Design review of a minibinder against a bacterial DUF2958 domain-containing protein

Target sequence: MELLTRDLELALPPIHSDAVVAQVKFFTPWTQWTWYAAEASAELADGSEVSLQDPRAEDRVDVIFFGLVYGLEKEYGYWRLSELTEIRGPVGLRIERDLYFTPTPLEECKDPTRLHS

Starting binder, 87 residues: NPFDIDDEEYEEEYEEFLEELEERGMDPEELRAALAARKAHRRIFRRLFEERESLSPEERKEALDEARELYRIVLRVILAALAALAQ

The predicted pose of the binder on its target:
């Protein structure tokens, strides 16, 4: 499954944008851990970062996200695309992108462990 | 509000999680460093929220950059834990 699509590259503003809308949800299918991304930047080989809409993003070595992380507790966090794509669950399960997720204000993103609360 | 759980409950929950990881063979020094880093990270985001109207753009960026570096330590442990739970 492709975690970062071209549509998401157009929608995600860069790190430090003060974005308030999550554009994408990633999750582990074998735990409750969930990542809601509101911002992303392309990391270049020289350590600099540019927006995903910058032509230089074509030469990126990774992508850095910012958003909400639900695991044991809700927290803001940063993660790399490579860090999510490298993880393997039981029987080769991988972190997935929620195909039913639509852009949602960060304050409205649900805790997956408290679906009914 | 990501800060609606008190610090004592927050620490206790993570201590229990880290005990489980240590039992699975993770390095206790790394686990303690991750706990400290997570605590410092949470304090920065509390400051960013509570002082949001008084922090300068430069102070905000510096705080966010510091939080980002702390979270790298935390996330490394989280991802190792998620891989270990798959075993």
């Amino acid at each position: 499954m492709e975690l970062l699509t071209r549509d998401l590259e157009l929608a995600l503003p860069p790190i430090h944008s003060d974005a308030v809308v999550a554009q994408v949800k990633f999750f582990t299918p074998w735990t409750q851990w969930t990542w809601y991304a509101a911002e992303a930047s392309a990391e270049l080989a020289d350590g600099s970062e540019v927006s995903l809409q910058d032509p230089r993003a074509e030469d990126r070595v990774d992508v850095i996200f910012f958003g909400l992380v639900y695991g044991l507790e809700k927290e803001y966090g940063y993660w790399r695309l490579s860090e999510l794509t490298e993880i393997r669950g039981p029987v080769g399960l991988r972190i997935e992108r929620d195909l039913y997720f639509t852009p949602t204000p960060l304050e409205e993103c649900k805790d997956p462990t408290r679906l009914h609360s | 509000n990501p800060f609606d759980i008190d610090d004592e409950e927050y620490e206790e929950e993570y201590e229990e999680f880290l005990e489980e990881l240590e039992e699975r063979g993770m390095d206790p020094e790394e686990l303690r460093a991750a706990l400290a880093a997570r605590k410092a990270h949470r304090r920065i985001f509390r400051r960013l929220f509570e002082e949001r109207e008084s922090l300068s753009p430069e102070e905000r960026k510096e705080a966010l950059d510091e939080a980002r570096e702390l979270y790298r330590i935390v996330l490394r442990v989280i991802l190792a834990a998620l891989a270990a739970l798959a075993q």

The site on this DUF2958 domain-containing protein is a set of strands and their flanking loops. The binder's third helix runs across it, from target His16 and Asp18, past Tyr78 and Trp79, to Trp30 and Trp33. The second helix meets target Phe66, Glu75 and Tyr76, while the first helix and N-terminal loop lie against the stretch from target Leu72 to Tyr76.

All structures and changes in binding described here are computed from modelled interfaces, and none is measured. Each round applies its swaps to the incumbent, the best design so far, and swapped residues always belong to the binder.

1. Leu64Gln, Arg68Val and Tyr71Trp all fall in the third helix. Leu64 touches target His16, Arg68 forms a salt bridge with target Glu49, and Tyr71 hydrogen-bonds to target Glu75 while lying over Gly77 and Tyr78. Together the swaps are expected to reduce affinity sharply. No reliable binding arrangement emerges, so the loss of the two polar links is only a plausible cause. The starting design stays.

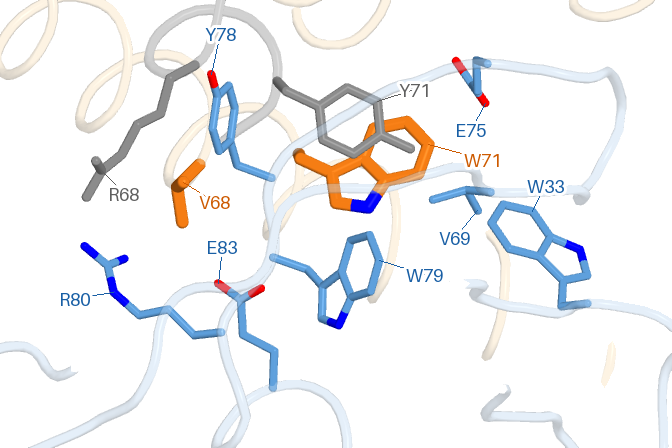
Tyr71Trp and Arg68Val are shown near target Glu75, Tyr78 and Trp79, with old side chains gray, new ones orange and target residues blue. These views use one predicted model apiece and draw its polar contacts as dashes; the text counts only contacts that most of the models share.

2. Ile5Val shortens a loop residue touching target Glu73, and Leu75Tyr enlarges a third-helix residue resting on target Trp79. Predicted affinity falls, and the pair is dropped. Val5 only grazes Glu73. Tyr75 adds a hydrogen bond to target Trp35 and contact with Glu83, but the end of the helix loses touch with target Trp30, Thr31 and Pro90. The larger ring may disturb how the helix sits.

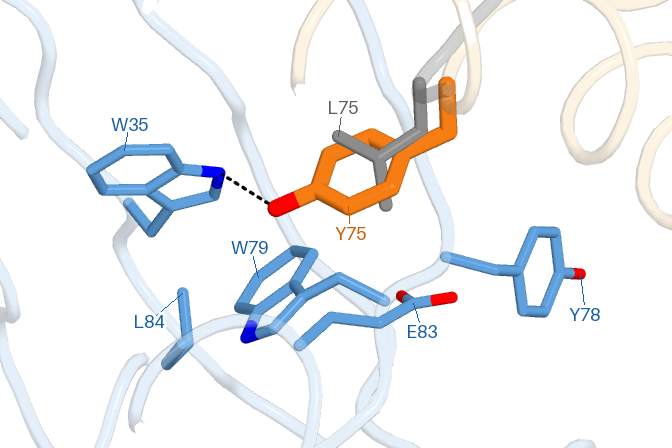
Leu75Tyr is shown with target Trp35, Trp79 and Glu83.

3. Glu13Trp replaces a first-helix acid beside target Leu72 and the like-charged Glu73. His41Trp replaces a second-helix residue that hydrogen-bonds to the backbone of target Tyr76. A large reduction in affinity is expected, so neither is kept. The variant cannot be placed with confidence, perhaps because two bulky rings do not fit here.

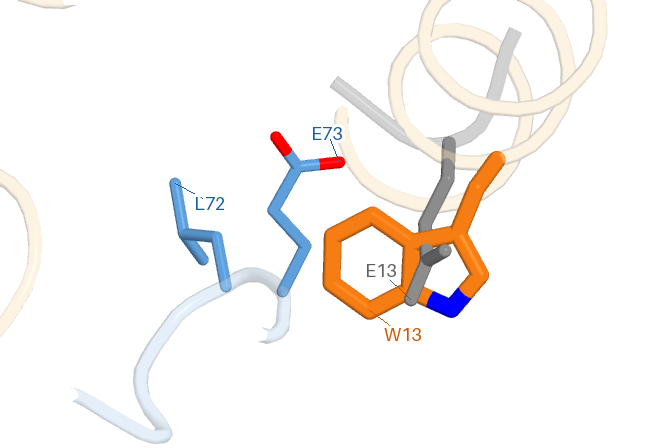
Glu13Trp is shown beside target Leu72 and Glu73.

4. Ile5His, Phe17Tyr and Arg60Lys alter, respectively, the loop contact with target Glu73, a first-helix contact with target Leu72 and a third-helix salt bridge to target Asp18. The set is expected to reduce affinity and is discarded. Tyr17 still meets Leu72, but His5 has no lasting partner and Lys60 scarcely reaches Asp18. Lysine's shorter reach may cost more than a new bridge from binder Arg42 to target Glu73 repays.

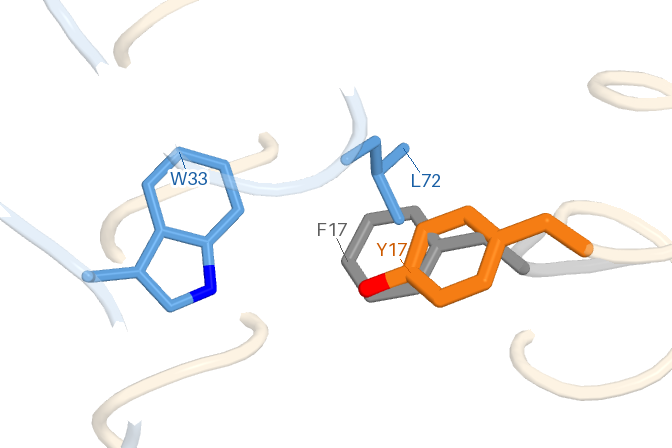
Phe17Tyr is shown with target Trp33 and Leu72.

5. Tyr14Lys changes a first-helix ring lying on target Leu72. Arg68Ile changes the residue that pairs with target Glu49 and leans on Ile64 and Tyr78. Modelled affinity drops steeply, leaving the incumbent in place. There is no dependable complex to inspect, although isoleucine cannot supply arginine's charge.

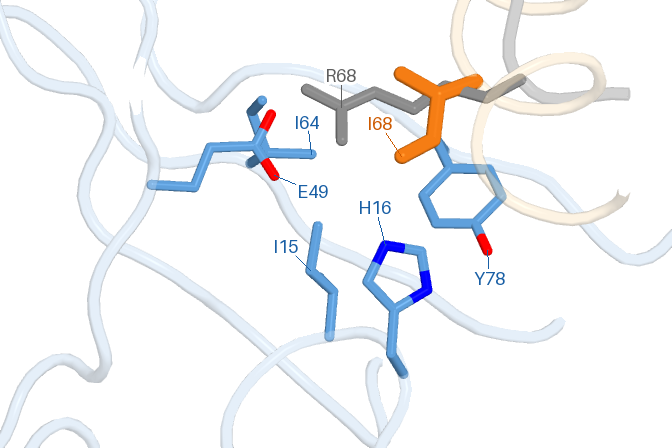
Arg68Ile is shown among target Glu49, Ile64 and Tyr78.

6. Arg60Lys and Asp65Pro act early in the third helix, where Arg60 pairs with target Asp18 and Asp65 hydrogen-bonds to target His16. They are expected to reduce affinity greatly and are not retained. Neither new residue holds a contact, and binder Lys61 also leaves His16. Proline lacks a backbone amide hydrogen and may distort this stretch of helix.

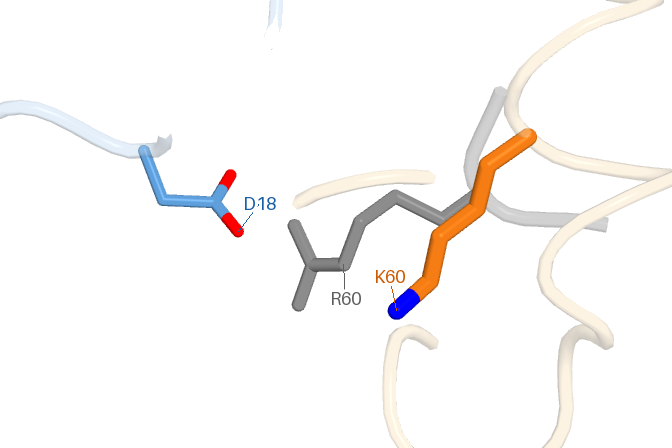
Arg60Lys is shown with target Asp18.

7. Tyr14Phe and Tyr71Phe remove the hydroxyls from rings at target Leu72 and Glu75, while Leu79Ile reshapes a third-helix contact with target Glu83 and Ile87. The prediction is much weaker binding, and the incumbent stands. All three positions keep their neighbours, and Phe71 adds target Val69, but its hydrogen bond to Glu75 is gone. That bond is a likely contributor, though this round does not isolate it.

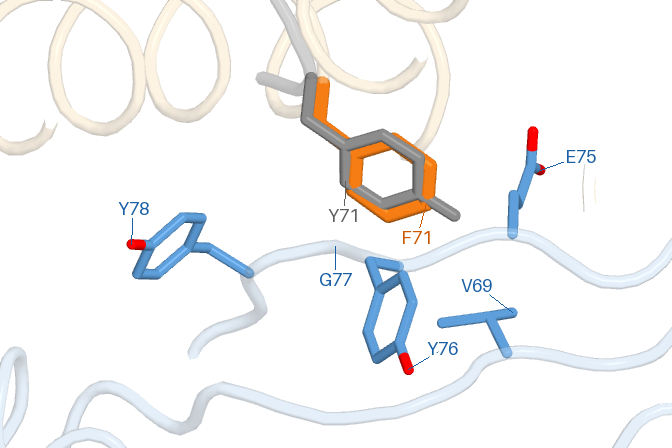
Tyr71Phe is shown with target Val69, Glu75, Gly77 and Tyr78.

8. Ile5Lys and Ile78Lys put positive charges at the loop contact with target Glu73 and a third-helix contact with target Trp33. The pair is expected to enhance affinity, and the variant becomes the incumbent. Lys5 has no stable partner. Lys78 stays against Trp33, hydrogen-bonds to the backbone of target Gly71 and forms salt bridges with Glu73 and Glu75. Binder Arg38 and Arg42 also pair with Glu73, so better matching of this acidic patch probably helps.

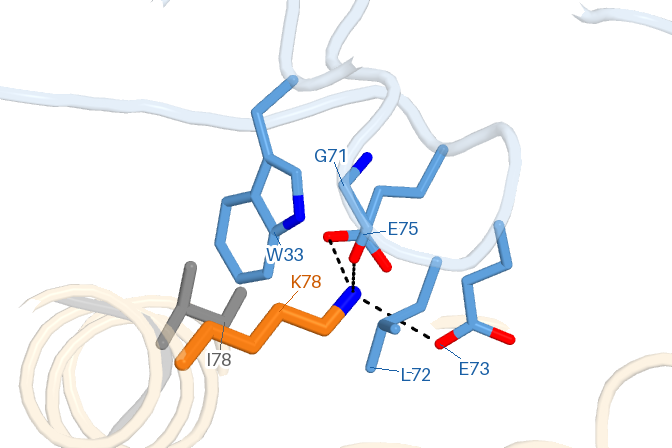
Ile78Lys is shown with target Trp33, Gly71, Glu73 and Glu75.

9. Arg38Tyr replaces a second-helix partner of target Glu73, Lys61Arg changes a residue against target His16, and Lys78Asn replaces the lysine just installed between target Trp33 and the acidic patch. Predicted affinity rises, and all three carry forward. Tyr38 brushes Glu73 and Glu75, Arg61 stays on His16, and Asn78 retains only Trp33. Binder Lys5 now pairs with Glu73, but salt bridges are lost overall, and the contacts do not explain the gain.

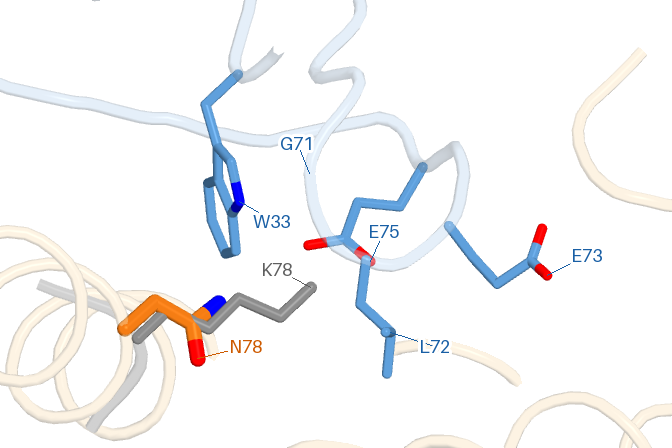
Lys78Asn is shown with target Trp33, Gly71, Glu73 and Glu75.

10. Glu50Lys reverses a second-helix charge with no regular target contact, while Leu75Tyr and Asn78Leu change the residues on target Trp79 and Trp33. This combination is expected to reduce affinity and is set aside. Lys50 remains free, Leu78 keeps Trp33, and Tyr75 again hydrogen-bonds to target Trp35. The binder's N-terminal loop, however, lets go of target Lys74 and Tyr76. As in round 2, Tyr75 accompanies losses elsewhere, suggesting that it shifts the binder.

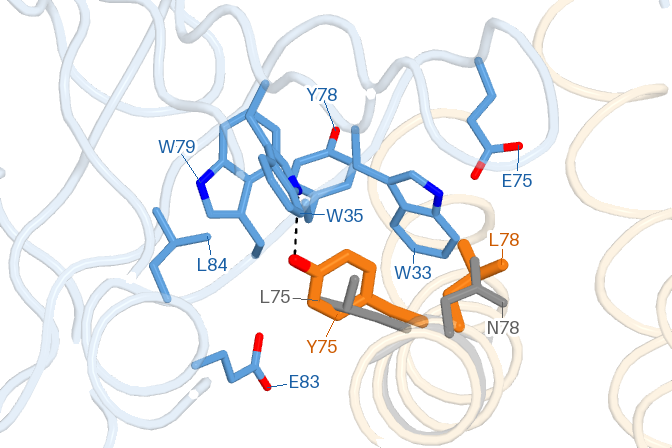
Leu75Tyr and Asn78Leu are shown with target Trp33, Trp35, Trp79 and Glu83.

11. Phe45Met changes the second-helix ring against target Phe66 and Tyr76, and Asn78Gln lengthens the amide at target Trp33. Expected affinity is essentially unchanged, so the incumbent remains. Met45 keeps both partners, and Gln78 adds target Leu72 and a hydrogen bond to Glu75. Losses elsewhere, including binder Lys5's salt bridge, may offset these additions.

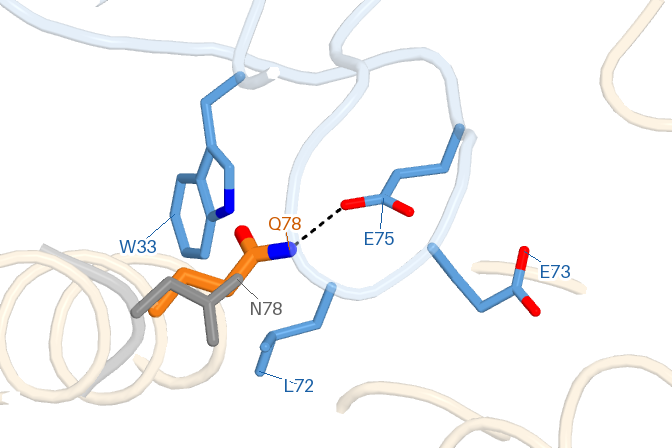
Asn78Gln is shown with target Trp33, Leu72 and Glu75.

12. Phe17Leu and Tyr71Leu replace the ring on target Leu72 and the ring spanning target Glu75, Gly77 and Tyr78. Affinity is predicted to fall a long way, and both swaps are dropped. No trustworthy bound structure results. Leucine at 71 offers neither a flat face nor a hydroxyl, which may matter, as every replacement tried there lacks the hydroxyl.

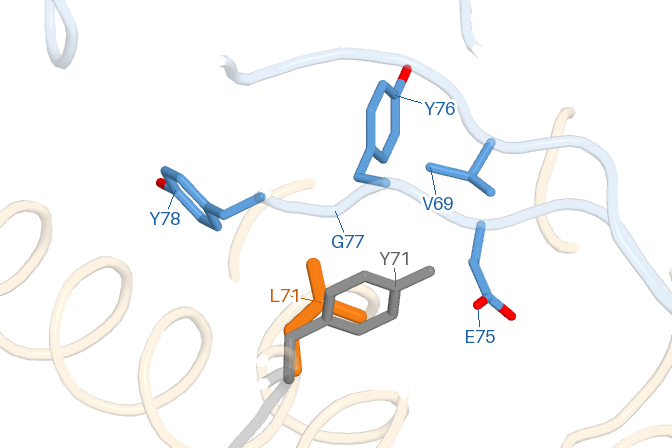
Tyr71Leu is shown near target Glu75, Gly77 and Tyr78, with the variant laid onto the earlier design's pose.

13. Phe3Tyr alters a loop contact with target Tyr76, Phe17Lys replaces the ring on target Leu72, and Leu85Met changes a residue near the C-terminus with no consistent partner. These swaps are expected to enhance affinity and pass into the incumbent. Tyr3 keeps Tyr76, and Met85 just reaches target Trp33. Lys17 still lies along Leu72, while hydrogen-bonding to its backbone and pairing with target Glu73. A hydrocarbon stem with a charged tip seems suited to this loop, though added contacts from binder Pro2 to target Leu68 and Glu75 could also contribute.

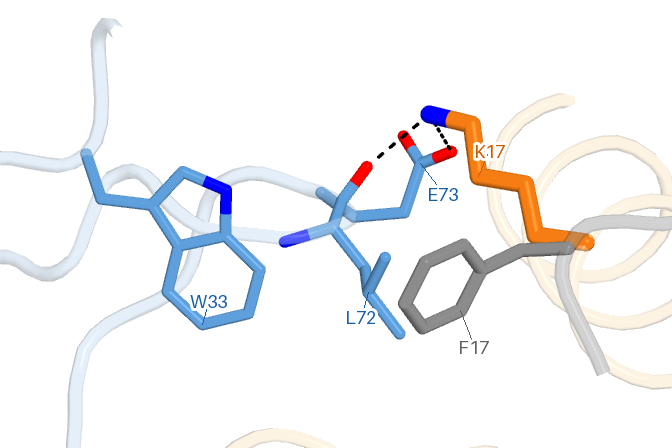
Phe17Lys is shown with target Trp33, Leu72 and Glu73.

14. Tyr14Ile, Arg68Ile and Leu82Val introduce β-branched side chains. Tyr14 touches target Leu72 and Glu73, Arg68 pairs with target Glu49, and Leu82, late in the third helix, sits among target Thr28, Trp30, Trp33 and Ile87. A large loss of affinity is predicted, and the incumbent holds. Ile14 gives up Leu72, and Val82 loses Ile87 but gains a backbone hydrogen bond to Trp30. Ile68 keeps target Ile64 and Tyr78 without the salt bridge, suggesting that nonpolar contact alone is insufficient there.

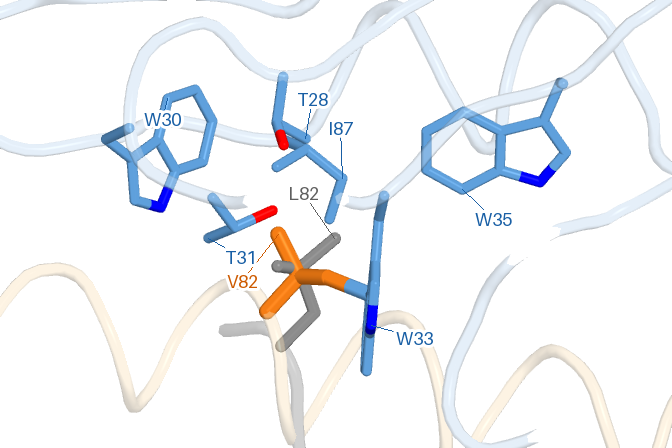
Leu82Val is shown among target Thr28, Trp30, Trp33 and Ile87.

15. Glu30Leu changes a second-helix residue with no settled target contact, and Leu75Met changes the one on target Trp79. Predicted affinity stays about level, and neither is adopted. Leu30 remains unengaged, while Met75 keeps Trp79 and adds target Val69. A flexible chain may fit this position more easily than tyrosine's rigid ring.

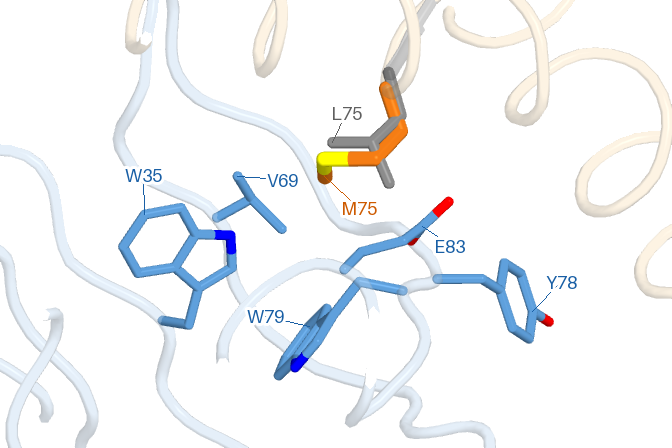
Leu75Met is shown with target Val69 and Trp79.

16. Tyr3Phe, Arg61Lys and Asn78Lys restore earlier residues. Tyr3 touches target Tyr76, Arg61 target His16, and Asn78 target Trp33 and Leu72. The reversions are expected to reduce affinity and are not kept. Phe3 holds its contact, and Lys78 adds a salt bridge to target Glu75 and hydrogen bonds to the backbone of Gly71 and Glu73. Lys61, however, leaves His16, and binder Asp65 loses its hydrogen bond there. Read with round 9, this suggests that Arg61 with Asn78 suits the site better than two lysines.

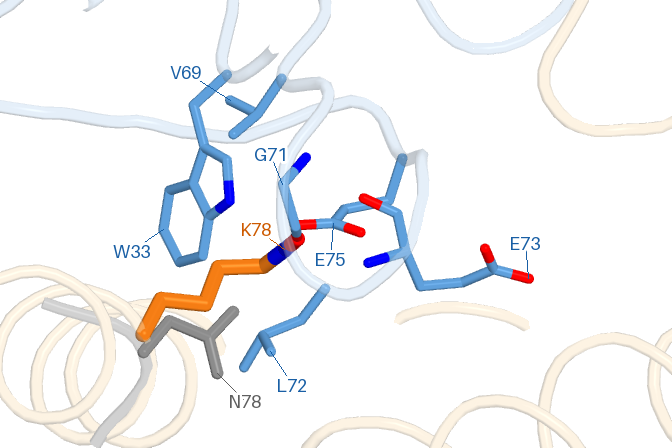
Asn78Lys is shown with target Trp33, Gly71, Glu73 and Glu75.

The best design is the incumbent from round 13, which is predicted to bind far more strongly than the start. It carries Phe3Tyr, Ile5Lys, Phe17Lys, Arg38Tyr, Lys61Arg, Ile78Asn and Leu85Met.

Final binder: NPYDKDDEEYEEEYEEKLEELEERGMDPEELRAALAAYKAHRRIFRRLFEERESLSPEERREALDEARELYRIVLRVNLAALAAMAQ

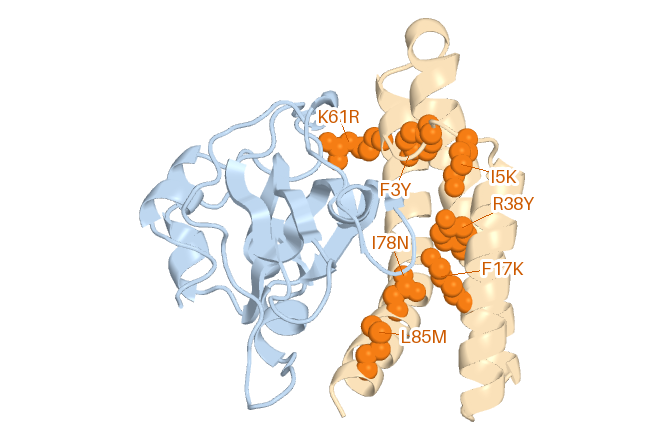
The whole final complex is shown with the target pale blue, the binder pale orange and side chains that differ from the start as orange spheres.

Because every round combines swaps, preferences at single positions are inferences. The predictions most consistently favor two third-helix residues that combine packing with a polar link: Arg68, pairing with target Glu49, and Tyr71, offering a ring to target Gly77 and Tyr78 and a hydroxyl to Glu75. Every variant lacking either has much lower predicted affinity. The same holds for binder Tyr14, but it only ever changes alongside one of them.

Early in that helix, the predictions favor arginine at 60 and 61 and aspartate at 65, facing target Asp18 and His16. Farther along, they favor leucine or methionine at 75 against target Trp79, an amide at 78 beside target Trp33, and keeping leucine at 82 near target Trp30. On the remainder of the binder, lysine at 17 appears to suit target Leu72 and Glu73, while an aromatic ring at 3 and phenylalanine or methionine at 45 cover target Tyr76.

The predictions argue against tyrosine at binder position 75, lysine at 60, proline at 65 and paired tryptophans at 13 and 41. They also give little reason to pursue extra hydrogen bonds or salt bridges at one position when contacts elsewhere along the interface give way.